# Minibinder design against a Pseudonocardiaceae flavin reductase like protein

The target was a flavin reductase like domain-containing protein from Pseudonocardiaceae.

Target sequence, possibly a single domain: MDRTGERFRRTASRFPTGVTVLSTVVDGQPHGMTVNAFTSVSVDPLMILVSVNHDSRTYRHISSSAVFAVTMLSAGQEGVARAFADPKRPSGARSFVDIPWRAAPYTGCPILPEGVGYFDCVLDRIHPVGDHAVLIGAVRAFDVLTGRPPLLFLHSEFTEPGRPSPKGKQR

Starting minibinder, 75 residues: DWDKLTDAFVRLIRKAQKKKAKSGKEDSEKAAEYYEEFLKLKEGKENIEKGLELLKEFAKEVGLDNEEDMKEILK

Every structure and every effect on binding described here came from computation, not experiment.

1. Together, E37K, L55I and F58Y were predicted to be favorable for binding. Binder position 37 lay in helix 2 and positions 55 and 58 in helix 3, and none made lasting contact with the target before or after the swaps. The contacts therefore did not explain the gain, and no single swap could be credited. All three were carried forward.

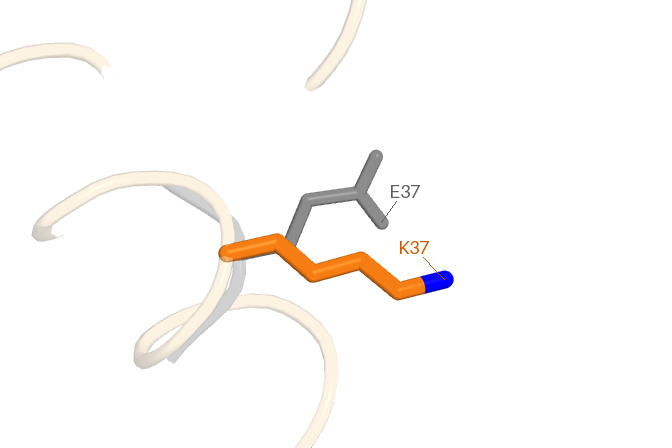
The E37K site, with the old side chain gray and the new one orange; target residues, blue in the close-ups, are too distant to appear here. In every panel, a dashed line is a polar contact in that particular model; the discussion ignores those that don't recur across predictions.

2. With D7L, E36F and K42E applied to the best design so far, predicted binding went down sharply. Binder Asp7, in helix 1, had made a hydrogen bond to target Tyr106 and a salt bridge with target Arg140. In helix 2, Glu36 had rested against target Ile126, and Lys42 had paired with target Asp124. The mutant could not be placed reliably on the target. Plausibly, leucine left the arginine without its partner while glutamate repelled the aspartate, but neither effect was isolated. The swaps were dropped.

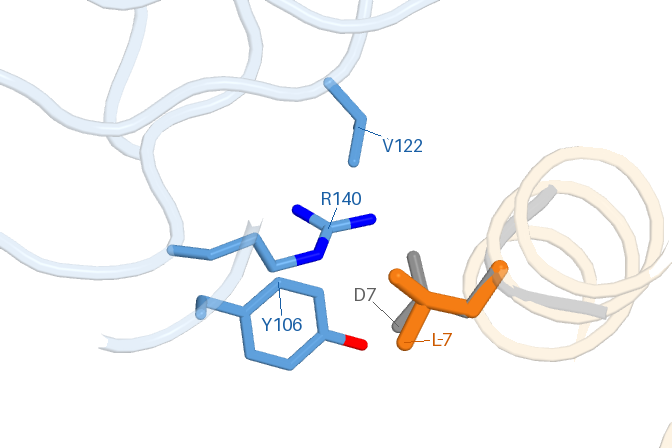
D7L, with the mutant laid onto the earlier design's pose beside target Tyr106, Val122 and Arg140.

3. When T6V, A31Q and A32S were applied, modelled contact with the target weakened greatly. Binder Thr6, in helix 1, had only grazed target Val122. In helix 2, Ala31 had brushed target Ser64, while Ala32 sat against both Ser63 and Ser64. No dependable bound arrangement emerged for the mutant. Larger, more polar side chains may have fitted poorly where the alanines let the helix approach closely, although T6V could also have contributed. None was kept.

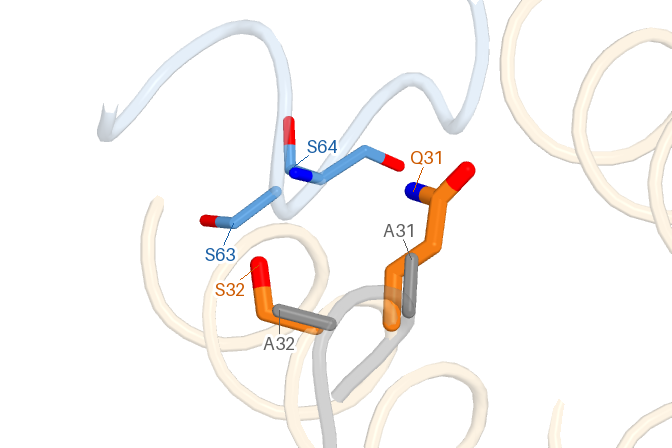
A32S and A31Q beside target Ser63 and Ser64.

4. The binder with S28E and I48E was predicted to outbind the best design so far. Its Ser28, in helix 2, had scarcely reached target Ser64, whereas the longer Glu28 lay against both Val26 and Ser64 of the target. Binder Ser23 also gained a hydrogen bond to target Asp27. Position 48, in helix 3, had no stable contact in either form. Extra reach at position 28 was thus the likelier explanation, though it was not tested alone. Both swaps were carried forward.

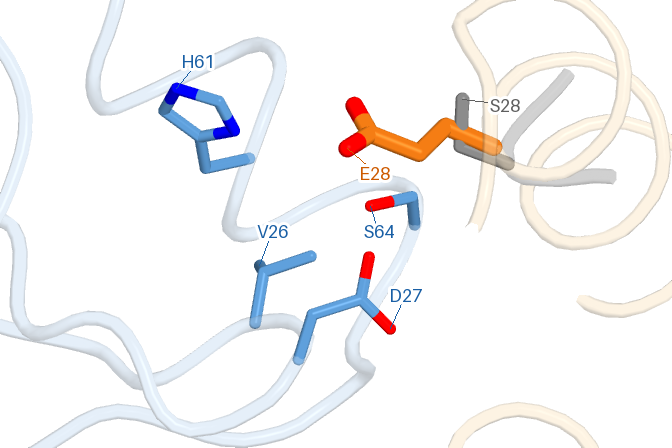
S28E with target Val26, Asp27, His61 and Ser64.

5. The pair Y35H and L39I was computed to be strongly unfavorable for binding. In binder helix 2, Tyr35 had packed against target Ala66 and Leu123 and hydrogen-bonded to the Leu123 backbone, while Leu39 lay on target Asp124 and Ile126. The mutant's position on the target was uncertain. Histidine is shorter and more polar than tyrosine, and isoleucine branches closer to the backbone than leucine, so either could have spoiled the fit along this target strand. Both were discarded.

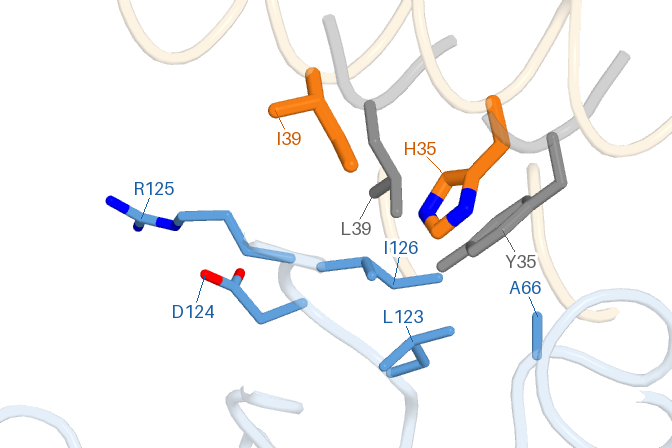
L39I and Y35H with target Ala66 and Leu123 through Ile126.

6. With I13M alone, predicted binding fell steeply. Binder Ile13, in helix 1, had rested on target Ser65, and methionine spread across target Ser64, Ser65 and Ala66. However, binder Val10, one turn away, lost its packing against target Val67. The longer, more flexible side chain may have disturbed the seating of helix 1, so that touching more residues gave a poorer fit. Ile13 was retained.

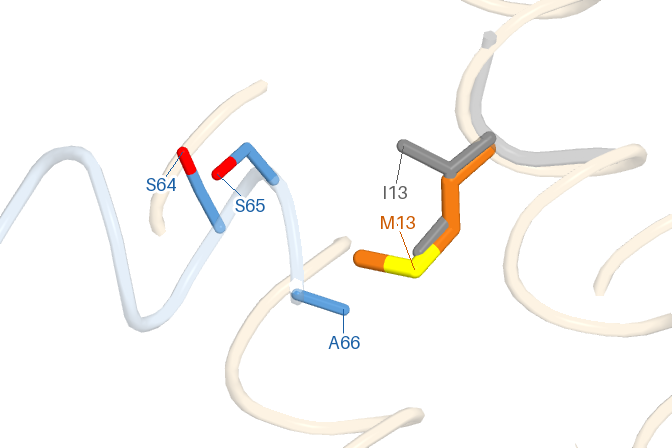
I13M beside target Ser64, Ser65 and Ala66.

7. When E28Q was applied, the modelled hold on the target persisted about unchanged. In binder helix 2, glutamine kept glutamate's contact with target Ser64 but not the one with target Val26. The two side chains are similar in size and differ mainly in charge, which suggested that neither the negative charge nor that Val26 contact was essential here. Glu28 stayed in the design.

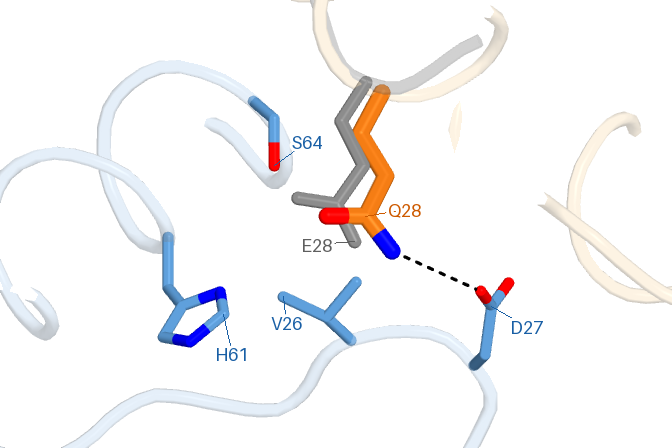
E28Q with target Val26, Asp27, His61 and Ser64.

8. The binder with V10K was predicted to underperform the best design so far by a wide margin. Its Val10, in helix 1, had nestled against target Val67 and Val122, and the lysine mutant found no convincing bound position. A long, charged side chain probably suited this hydrophobic patch badly, since burying a charge without a partner is costly. Val10 was kept.

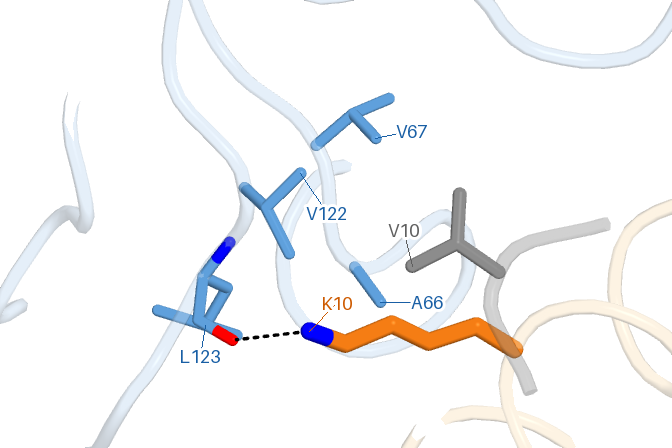
V10K with target Ala66, Val67, Val122 and Leu123.

9. E43F was unfavorable for predicted binding. Binder Glu43, in helix 2, had only skimmed target His127, whereas phenylalanine lay against target Arg125. The added packing did not explain the decline. One possibility was that an acidic side chain suited the neighborhood of that arginine better than a hydrophobic ring. The swap was not adopted.

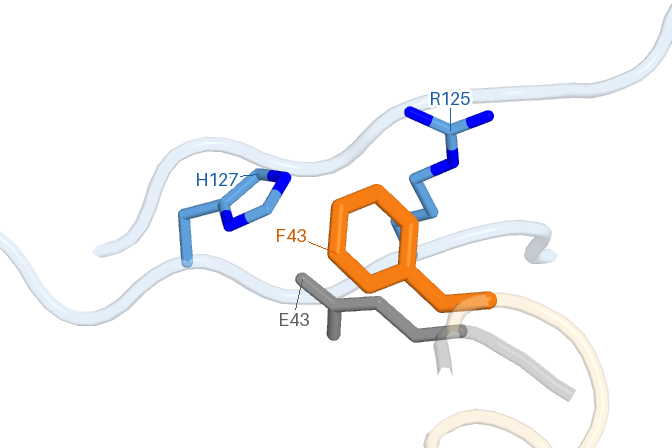
E43F beside target Arg125 and His127.

10. With E28Y in the binder, computed binding went down. Glu28, in helix 2, had contacted target Val26 and Ser64. Tyrosine kept the Val26 contact but left Ser64 for target Asp27, packing against it and forming a hydrogen bond. Since glutamine had kept Ser64 at no clear cost, staying against that serine may have mattered more than bonding to the target loop. Glu28 remained.

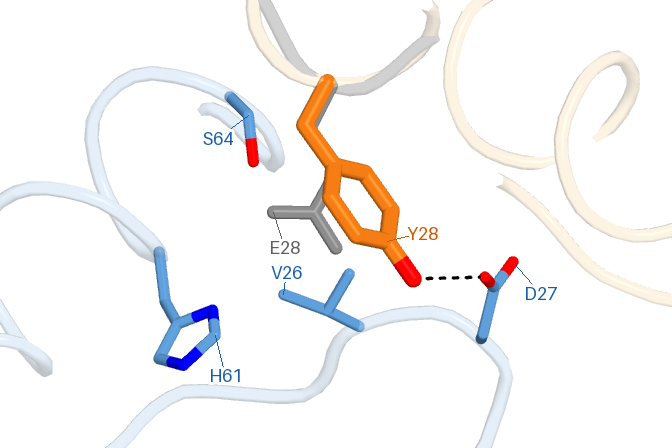
E28Y with target Val26, Asp27, His61 and Ser64.

11. When D3W and E28Y were applied together, the predicted association with the target weakened. Binder Asp3, in helix 1, had hardly met target Arg140, while tryptophan lay against target Pro45, Ala138 and Arg140. Binder Tyr28 touched only target Val26, giving up glutamate's Ser64 contact, and binder Gln17 lost its packing against that same valine. E28Y alone had also been unfavorable, and the tryptophan's broader contact did not rescue it. Neither swap was kept.

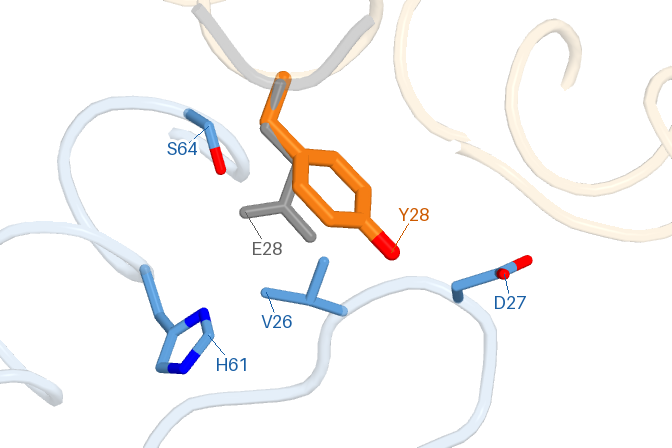
E28Y in the double mutant, with target Val26, Asp27, His61 and Ser64.

12. The binder with D7Y, V10L and E28T fell far short of the best design so far in predicted binding. The swaps replaced binder Asp7, the partner of target Tyr106 and Arg140, enlarged the side chain facing target Val67 and Val122, and shortened the one reaching target Val26 and Ser64. No trustworthy complex was obtained, so the new contacts were unknown. Losing the salt bridge and crowding helix 1 were plausible causes that could not be separated. All three swaps were dropped.

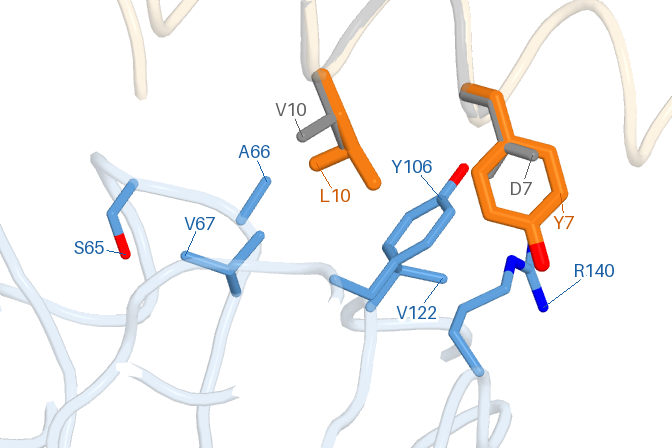
D7Y and V10L, with the mutant laid onto the earlier design's pose near target Val67, Tyr106, Val122 and Arg140.

13. L39F was predicted to be highly unfavorable for binding. Binder Leu39, in helix 2, had fitted against target Asp124 and Ile126, and with phenylalanine the binder had no well-defined placement. Hydrophobic character alone was evidently insufficient, perhaps because the rigid ring was too bulky for the space between the helix and the target strand. Leu39 was retained.

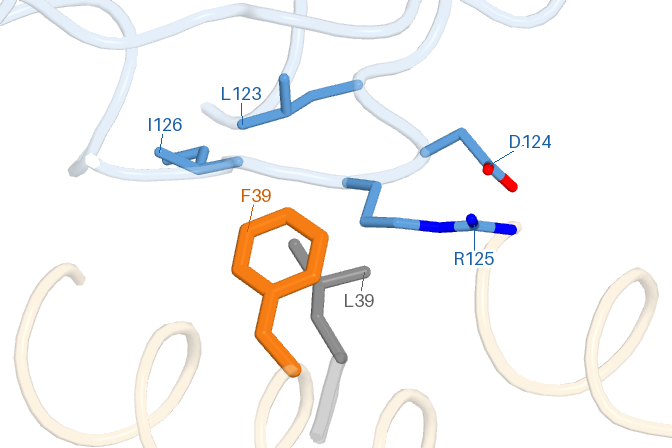
L39F with target Leu123, Asp124, Arg125 and Ile126.

14. With V10L, E28G and E43R applied, modelled binding dropped a long way. Binder Leu10 kept valine's contacts with target Val67 and Val122 and added Ala66. In helix 2, Gly28 lost target Val26 and only grazed Ser64, while Arg43 lacked even glutamate's faint touch on target His127. Binder Ser23 lost its hydrogen bond to target Asp27, and binder Lys42 its salt bridge with target Asp124. Glycine may have loosened the helix, or leucine shifted the binder, but no single cause was established. The mutant was set aside.

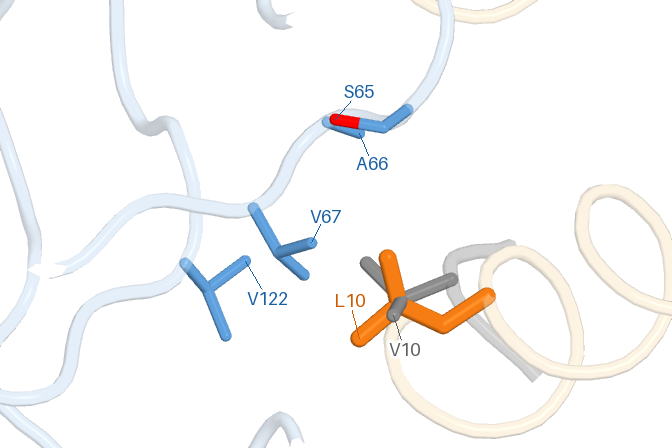
V10L with target Ser65, Ala66, Val67 and Val122.

15. When D3P, D7E and L39Q were applied, the computed interaction became much weaker. Binder Pro3 lost aspartate's slight contact with target Arg140, and Glu7 kept the salbridge-forming charge and its pairing with that arginine but lost the hydrogen bond to target Tyr106. Binder Gln39 traded leucine's packing on target Asp124 and Ile126 for a hydrogen bond to the Asp124 backbone. Elsewhere, binder Val10 left target Val67 and Val122, and binder Gln17 lost its bond to the backbone of target Asp27. The polar contacts apparently could not make up for the lost packing. No swap was retained.

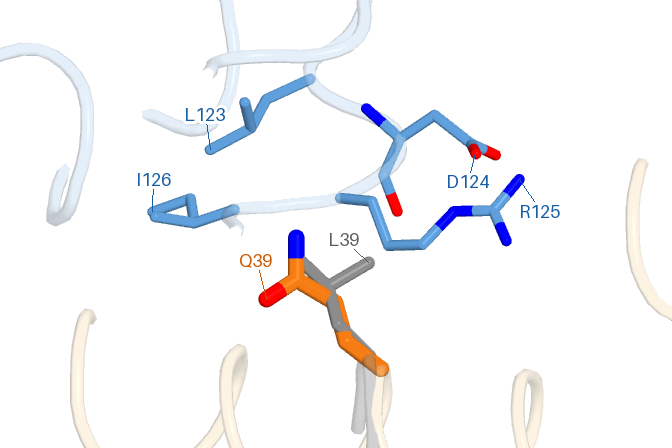
L39Q with target Leu123, Asp124, Arg125 and Ile126.

16. The binder with D7E, S23A and A32I was predicted to trail the best design so far badly. In helix 1, Glu7 only brushed target Tyr106 and Arg140, where aspartate had bonded to both, and Ala23 lacked the hydroxyl that had bonded to target Asp27. In helix 2, Ile32 met target Ser63 and Ser64 as alanine had. Binder Val10 also lost target Val67. Extra length at position 7 or bulk at 32 may have displaced the binder, though neither was tested alone. All were discarded.

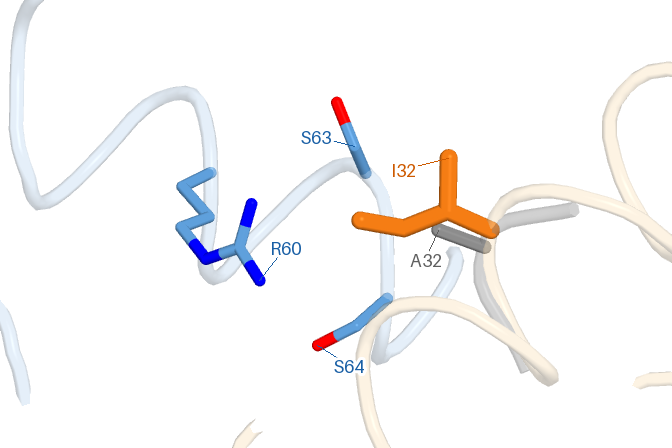
A32I beside target Arg60, Ser63 and Ser64.

17. Y35F was computed to be unfavorable for binding. The ring in binder helix 2 still lay against target Ala66 and Leu123, but removing the hydroxyl removed the hydrogen bond to the Leu123 backbone. Binder Val10 also lost contact with target Val122. This swap isolated the hydroxyl, which probably both satisfied a backbone group on the target strand and helped align the neighboring packing. Tyr35 was kept.

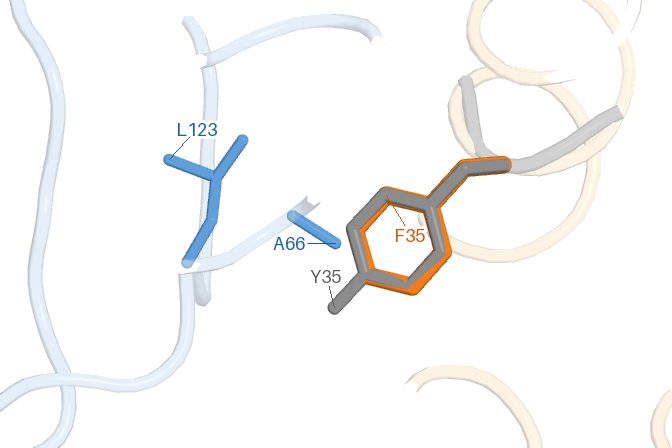
Y35F beside target Ala66 and Leu123.

18. With E26F applied, predicted binding went up. Glu26, in a binder loop, had made no lasting target contact, whereas phenylalanine packed against target Val26 and Asp27. Binder Glu28 gained a hydrogen bond to target Ser64, and binder Leu39 gained packing on target Arg125. Hydrogen bonds were lost between binder Arg14 and the backbone of target Thr107, and between binder Ser23 and target Asp27. Covering the target valine with a hydrophobic ring, along with the gains in helix 2, apparently outweighed those losses. The swap was kept.

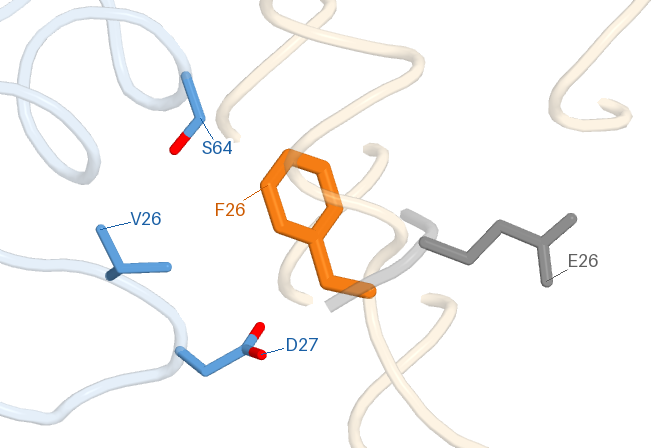
E26F, with the old binder laid onto the new pose beside target Val26, Asp27 and Ser64.

The best design overall carried E26F, S28E, E37K, I48E, L55I and F58Y. Its predicted binding was far better than that of the starting design, and its interface was modelled with confidence.

Final sequence: DWDKLTDAFVRLIRKAQKKKAKSGKFDEEKAAEYYEKFLKLKEGKENEEKGLELIKEYAKEVGLDNEEDMKEILK

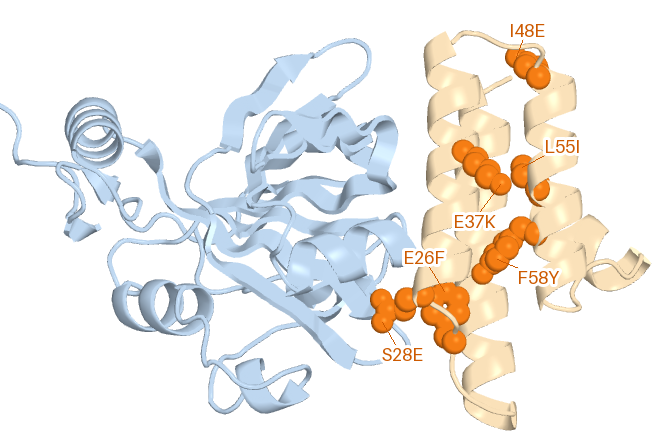
The whole final complex, with the target pale blue, the binder pale orange and the side chains that differ from the start shown as orange spheres.

The predictions favored a binder with closely fitted hydrophobic side chains flanked by polar contacts. In helix 1, that meant a compact Val10 against target Val67 and Val122, and a branched Ile13 on target Ser65. In helix 2, it meant Tyr35, with its ring on target Ala66 and Leu123 and its hydroxyl bonded to the Leu123 backbone, and Leu39 lying along target Leu123 to Ile126.

Around these, the favored design kept an acidic Asp7 opposite target Arg140, a basic Lys42 opposite target Asp124, Glu36 on target Ile126, and small alanines at 31 and 32 against the target helix bearing Ser64. These positions were changed only in combination, so their individual needs were less certain. Near target Val26, the predictions favored an aromatic Phe26 on the binder and a medium-length polar side chain at 28, where glutamate ended up hydrogen-bonded to target His61 and Ser64. Binder Gln17, never varied, bonded to the backbone of target Asp27.

On the binder, the single swaps argued against lysine at 10, methionine at 13, tyrosine at 28, phenylalanine at 39 or 43, and removal of the Tyr35 hydroxyl. More broadly, the predictions favored adding contact at the edge of the interface while leaving its center undisturbed, and disfavored every mutant in which binder Val10 lost its packing.